# Side-chain replacements in a minibinder against a glutaredoxin family protein

The target is a glutaredoxin family protein from a Lentisphaerota bacterium. The site covers its W18 loop, the helix starting at P20, and loops around T58 and G80.

Target sequence: MTWQDLSRHRLVVYSTTWCPDCHRLKRVFQGRGVAFTEIDIDADAAAAERLQKATGRTAIPFVQIDDAGMIRGWHEGEPGRFSETRFLEEAEALLKGVGKA

Starting binder, 93 residues: SKEKKKLLRKVIKDMSKVVNFIRENPLILRKVGKEKVREFLIREFRKIAKKYGISKKDLEELLELIKKEYESLYDHVKEYLLESGKFYDILSQ

In silico complex, binder last:
Amino acid sequence: MTWQDLSRHRLVVYSTTWCPDCHRLKRVFQGRGVAFTEIDIDADAAAAERLQKATGRTAIPFVQIDDAGMIRGWHEGEPGRFSETRFLEEAEALLKGVGKA
Amino acid sequence: SKEKKKLLRKVIKDMSKVVNFIRENPLILRKVGKEKVREFLIREFRKIAKKYGISKKDLEELLELIKKEYESLYDHVKEYLLESGKFYDILSQ
């Protein structure tokens, strides 16, 4: 799965304004030309509740892809860098799971 | 210096665990506000600095290293400690 492939999907980023990892995820999307909608879970309590129900977690950022579900928008790794490869692999896996249903 | 960089990587590993706690608990921390998150970071980073005997010079070298190689940790340090002028408070009692 490429960034161009991903950009053809509807992306919603669950974030907060104070979250440095969310800022970096958005910079990656912008640098790759990937459009997205942003939901601030501090400003939208219903969205925060949807995130909790969907993921069982309160962690951010998460990225919703179409109606297929959500993937983690960042994973800790040594030395704490965002992995584009891992992100795209998880996005592909999520979308393949919907195709099976 | 290799020995210094090895020490700093241990410090970075411990500091990154503190940042991971923030990352995994955004809704709990949002009610207390940015200032309380800053106070939490200073308290926890101070414990780490004491554990490894970190000098002011070591902390300056740490900052350069995380800026280059540890993006998430640097972004959190910048957001909470550098912009407020509080980064060196982790060396004070």
């Amino acid at each position: 799965m490429t960034w161009q492939d991903l950009s053809r999907h509807r992306l919603v980023v669950y974030s907060t304004t104070w979250c440095p990892d969310c800022h970096r995820l958005k910079r990656v999307f912008q640098g790759r030309g990937v459009a997205f909608t942003e939901i601030d879970i501090d400003a939208d309590a219903a969205a925060a509740e949807r995130l909790q129900k969907a993921t069982g977690r309160t962690a951010i950022p998460f990225v919703q892809i179409d109606d297929a579900g959500m993937i983690r928008g960042w994973h800790e790794g040594e030395p704490g860098r965002f992995s584009e490869t891992r992100f795209l692999e998880e996005a592909e896996a999520l979308l393949k799971g919907v195709g099976k249903a | 210096s290799k020995e210094k960089k090895k020490l700093l990587r241990k410090v970075i590993k411990d500091m990154s665990k503190v940042v991971n706690f923030i990352r995994e608990n955004p809704l709990i921390l949002r009610k207390v506000g940015k200032e309380k998150v800053r106070e939490f970071l200073i308290r926890e980073f101070r414990k780490i600095a004491k554990k490894y005997g970190i000098s002011k010079k070591d902390l300056e070298e740490l900052l350069e290293l995380i800026k280059k190689e540890y993006e998430s940790l640097y972004d959190h340090v910048k957001e909470y400690l550098l912009e407020s002028g509080k980064f060196y408070d982790i060396l004070s009692q």

All structures and binding effects here are computed, not measured. Each mutant is built on the working design, the best binder so far, and compared with it. Residues are the binder's unless marked as the target's.

## Y80F

Y80, in helix 4, rests on target P20 and hydrogen-bonds to the backbone of target W18. The Y80F mutant is predicted to bind more tightly and becomes the working design. Phenylalanine packs against target W18, so nonpolar contact probably serves better here than the hydroxyl's bond.

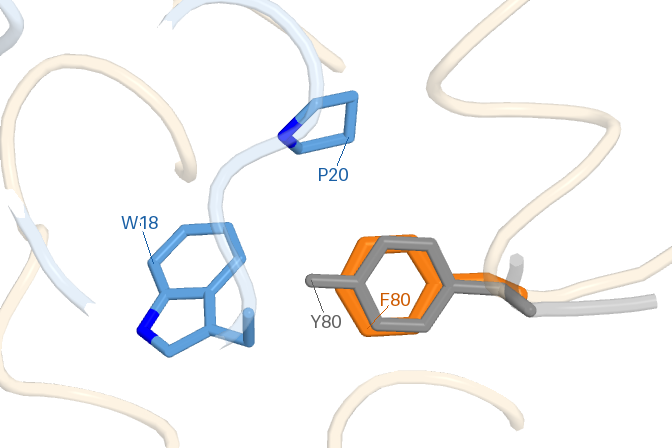
Y80F beside target W18 and P20, with the old side chain gray, the new one orange and target residues blue. The close-ups each come from a single predicted structure, whose polar contacts are dashed; the text goes by what most predictions agree on, which may be fewer bonds.

## L27Y/L29Q/E69R/E71Q

In helix 1, L27 touches target I41 and D42, and L29 touches target W18. E69 grazes the target's G80 loop, while E71 forms a salt bridge with target R24. These replacements make predicted binding much weaker. No reliable pose emerges, though swapping acids for arginine and glutamine near target arginines is one plausible problem.

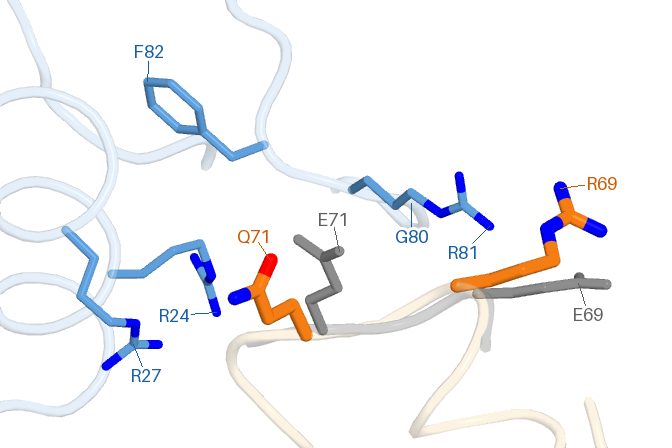
E71Q and E69R, overlaid on the earlier pose, near target R24, R27 and R81.

## P26Y/E71P

P26, in helix 1, sits against target T58 and I60, and E71, in helix 4, pairs with target R24. Once both replacements are in, computed affinity is much higher, and both carry forward.

Y26 reaches target W18, C19 and I60 and makes a backbone hydrogen bond with target T58. P71 gives up the salt bridge but touches target G80 and R81. Better packing and the backbone NH that proline lacked at 26 could explain the gain, but neither replacement is isolated.

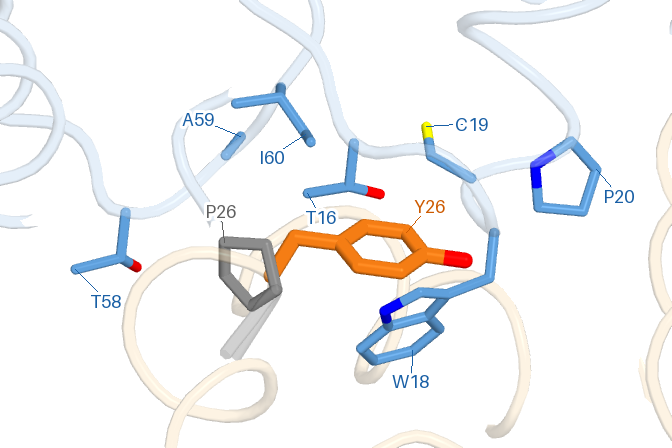
P26Y among target W18, C19, T58 and I60.

## R23L

R23, in helix 1, lies against target W74 and forms salt bridges with target D21 and E76. With R23L, predicted affinity drops sharply. Leucine still touches target D21 and W74, which points to the lost positive charge as the cause.

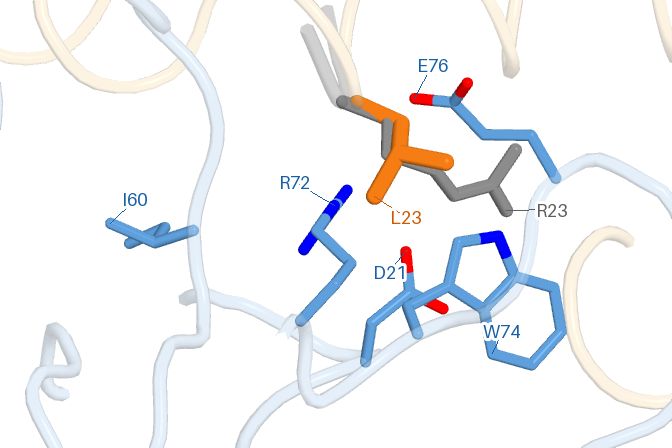
R23L near target D21, W74 and E76.

## L27F/D75E

L27 nestles among target I41, L51, Q52, T58 and I60, while D75, in helix 4, pairs with target R24. This mutant is predicted to reduce affinity. F27 adds target A48 but leaves target I60, and E75 switches to target R27. E24 and N25 also lose polar contacts, so the larger ring may displace this stretch.

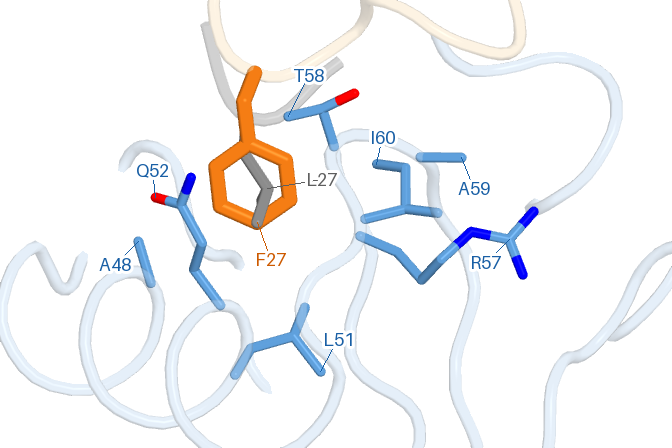
L27F near target A48, L51, Q52 and T58.

## H76W

H76, in helix 4, rests on target P20. The H76W mutant is expected to bind about as tightly as the working design, which stays. Tryptophan adds a hydrogen bond to target D21, perhaps offset by bonds that E24 and N25 lose.

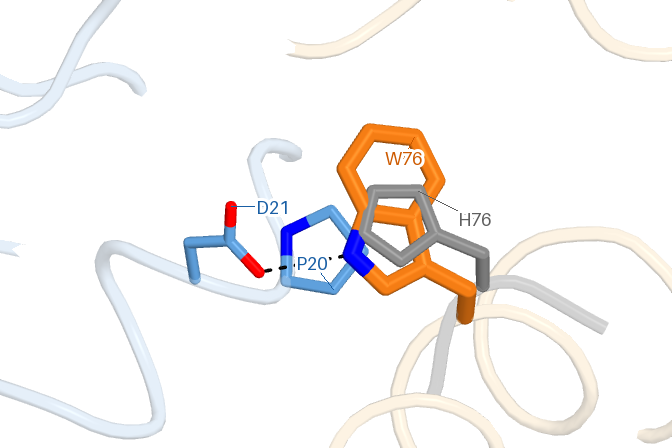
H76W beside target P20 and D21.

## E24M/L27K/R30K/E69M

In helix 1, E24 pairs with target R57 and R72, L27 fills its largely nonpolar patch, and R30 touches target I41. E69 is peripheral. The replacements make modelled binding far weaker, with no dependable pose. Burying lysine at 27 is one suspect among several.

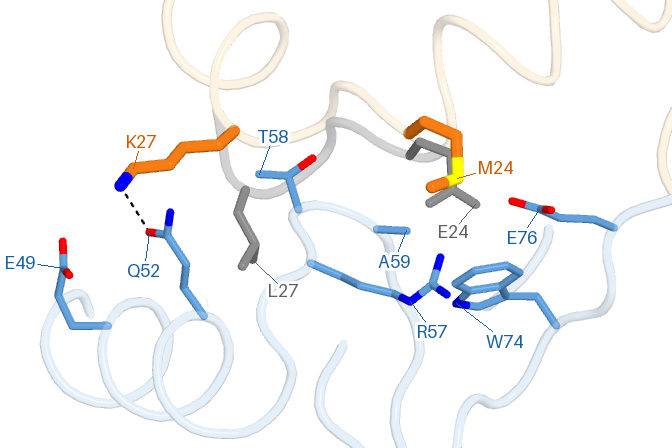
L27K and E24M near target Q52, R57, T58 and W74.

## Y26M

Y26 contacts target W18, C19 and I60. With methionine there, predicted affinity is higher, and Y26M joins the working design. M26 keeps target W18, I60 and the backbone bond to target T58, while R30 gains a salt bridge with target D42. A flexible nonpolar chain may fit more easily than a ring.

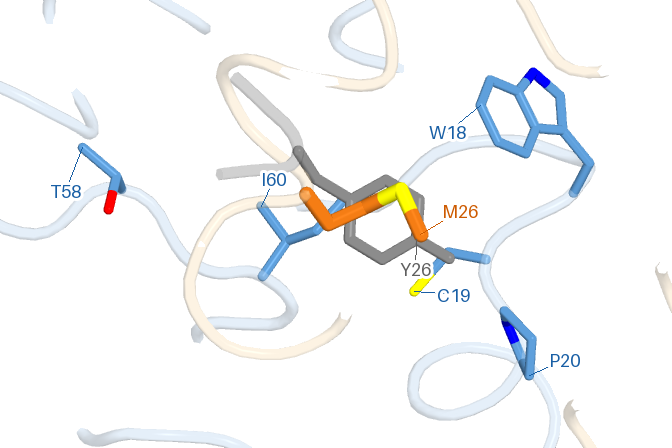
Y26M among target W18, C19, T58 and I60.

## N25Y/M26K

N25 hydrogen-bonds to target T58, and M26 lies against target W18 and I60. Computed affinity falls steeply for this pair. There is no trustworthy pose to inspect, but a buried charge at 26 or the lost asparagine bond could be responsible.

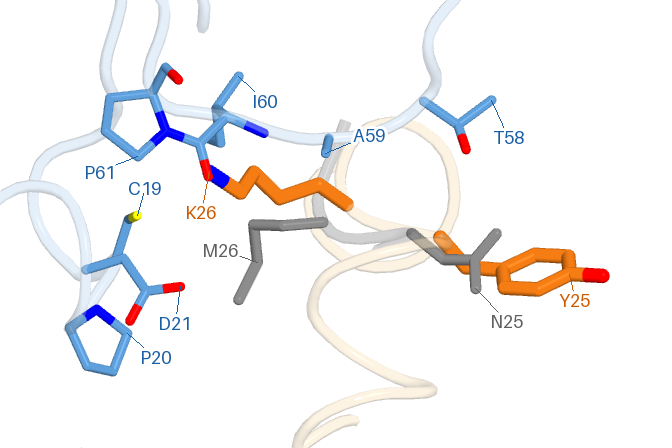
M26K and N25Y, overlaid on the earlier pose, near target C19, T58 and I60.

## L73Y/E79P

In helix 4, L73 grazes target G80, while E79 touches target W18 and P20 and hydrogen-bonds to target H23. The pair is predicted to preserve affinity and is not kept. P79 loses nearly all contact, whereas Y73 settles on target G80. The effects may cancel, or both may be small.

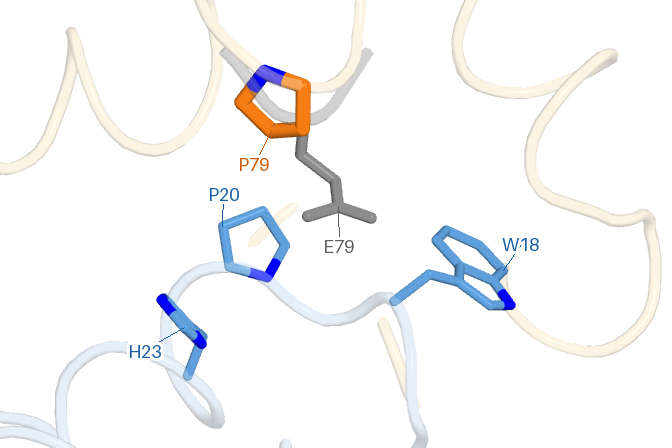
E79P near target W18, P20 and H23.

## P71A

P71 only brushes target R24, G80 and R81. The P71A mutant is predicted to bind about equally well, so proline stays. Alanine makes similarly little contact, suggesting that the proline ring itself contributes little.

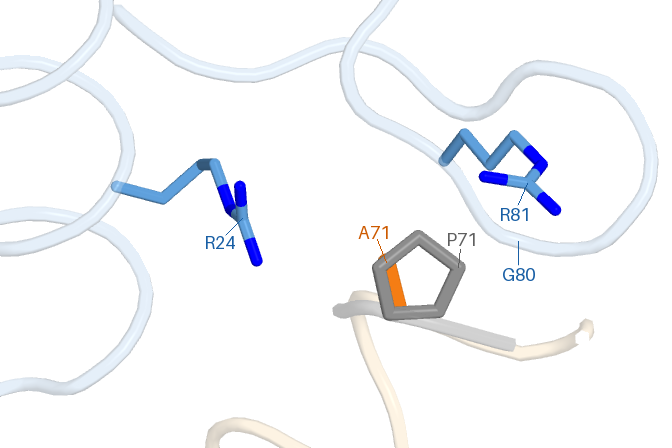
P71A near target R24, G80 and R81.

## M26E/L73M

M26 packs against target W18 and I60, and L73 sits at the edge by target G80. These replacements make predicted binding much weaker. E26 loses target W18 and brings a negative charge close to target D21. Since M73 remains peripheral, that repulsion is the likelier cause.

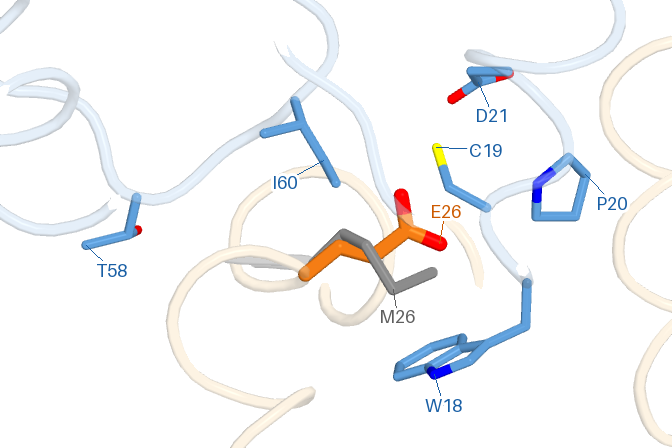
M26E near target W18, D21 and I60.

## E24L

E24 forms salt bridges with target R57 and R72. Once leucine replaces it, computed affinity is essentially unchanged, and E24 stays. L24 keeps the backbone bond to target T58 and leans on target W74, so packing may compensate for the lost charge pairs.

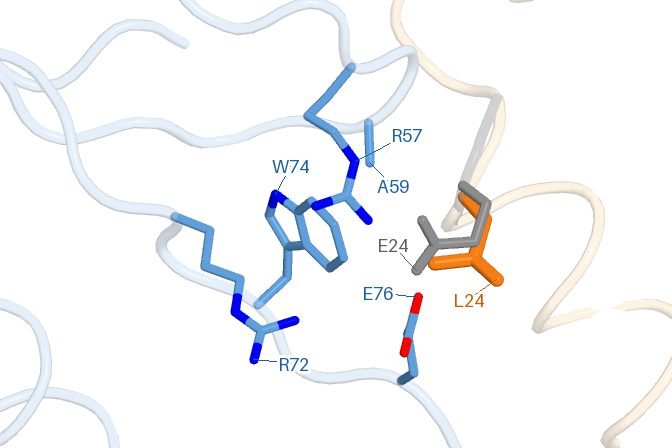
E24L near target R57, R72 and W74.

## E24D/Y70Q/D75Y/E79M

E24 pairs with target R57 and R72, and D75 with target R24 and R27. Y70, in a loop, covers target P79, and E79 bonds to target H23. Predicted affinity decreases greatly. Those salt bridges and the hydrogen bond vanish, and Q70 hardly touches the target. Y75 and M79 still pack, apparently too little to offset the combined losses.

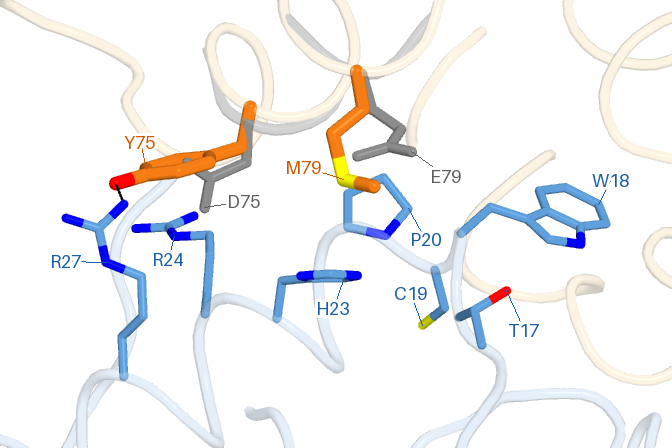
E79M and D75Y near target P20, H23, R24 and R27.

## S72L

S72, in helix 4, touches target G80 and shares a backbone hydrogen bond with it. S72L is predicted to leave affinity about level and is not adopted. Leucine makes the same contacts, so its extra bulk seems to go unused.

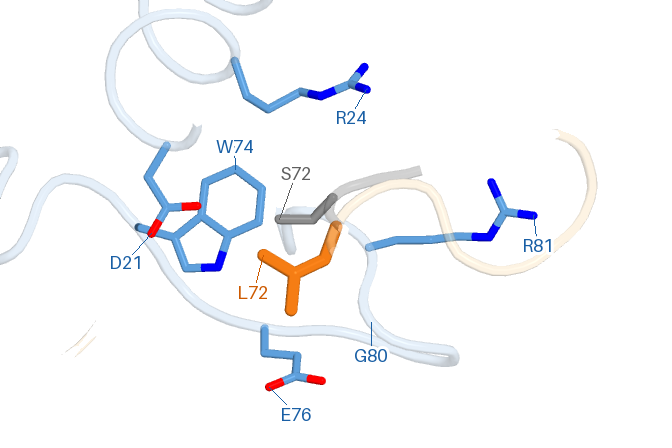
S72L near target W74, G80 and R81.

## K5E/P71E/S72T/H76Y

K5 has no steady target contact, P71 and S72 lie by target G80, and H76 rests on target P20. This mutant is predicted to bind more tightly and becomes the working design.

The restored E71 forms salt bridges with target R24 and R81. T72 packs against target W74, G80, R81 and F82 and adds a hydrogen bond to the backbone of target G80. Y76 bonds to target D21, while E5 stays out of contact. Any of the three helix 4 replacements could contribute.

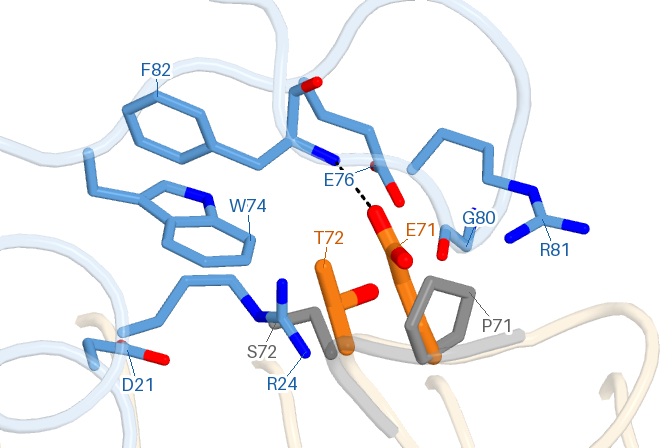
S72T and P71E among target R24, W74, G80, R81 and F82.

## Y76H

Y76 touches target P20 and hydrogen-bonds to target D21. Reverting it makes predicted binding weaker, so tyrosine stays. Histidine keeps only target P20, and Y70 and T72 each lose a contact. Tryptophan also bonded to target D21 without a net gain, so tyrosine's advantage probably involves its overall fit as well.

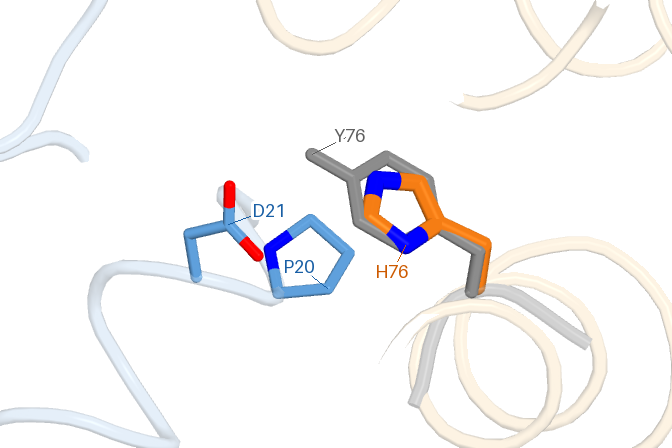
Y76H beside target P20 and D21.

## R30S/T72I

R30 spans target T16, W18 and I41 and pairs with target D42, while T72 fits against the target's G80 loop. With both replaced, modelled affinity is lower. S30 keeps target W18 and a hydrogen bond to target D42 but loses the salt bridge. I72 contacts only target G80. Either loss could explain the decline.

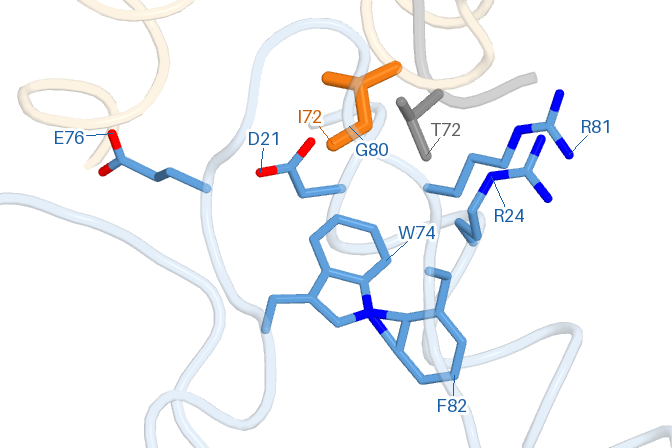
T72I near target W74, G80, R81 and F82.

## Y70N/T72S

Y70 covers target P79 and G80, and T72 touches target W74, G80, R81 and F82. Predicted affinity roughly matches the working design, which stays. N70 hardly touches the target and S72 keeps only target W74 and G80, so the contacts do not explain this tolerance.

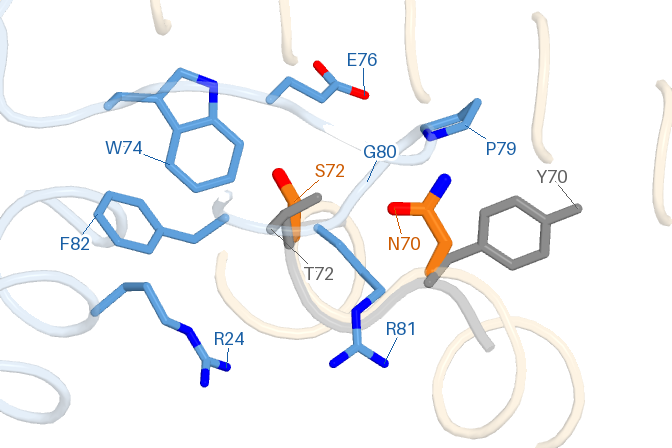
T72S and Y70N near target W74, P79 and G80.

## What this target wants from a binder

The best design carries K5E/P26M/S72T/H76Y/Y80F. It has a confidently modelled interface and is predicted to bind much more tightly than the start.

Final sequence: SKEKEKLLRKVIKDMSKVVNFIRENMLILRKVGKEKVREFLIREFRKIAKKYGISKKDLEELLELIKKEYETLYDYVKEFLLESGKFYDILSQ

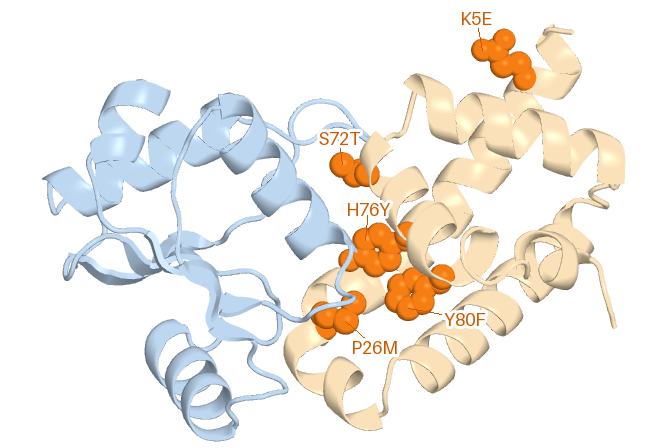
The final complex, target pale blue and binder pale orange, with side chains that differ from the start as orange spheres.

In helix 1, the predictions favor arginine at 23 beside target D21 and flexible, nonpolar methionine at 26 against target W18 and I60. With less direct evidence, they favor leucine at 27 and arginine at 30 facing target D42.

In helix 4, they favor phenylalanine at 80 and tyrosine at 76, around target W18, P20 and D21. Acids at 71 and 75 complement the target's arginines, and a small hydroxyl side chain suits 72, though these preferences rest on combined replacements. Position 24 tolerates leucine, and 70, 73 and 79 also look forgiving.

The clearest thing to avoid is losing the charge at 23. Charged residues at 26, lysine or aromatic rings at 27, and removing several salt bridges together also accompany weaker predicted binding, though always in mutants with multiple replacements.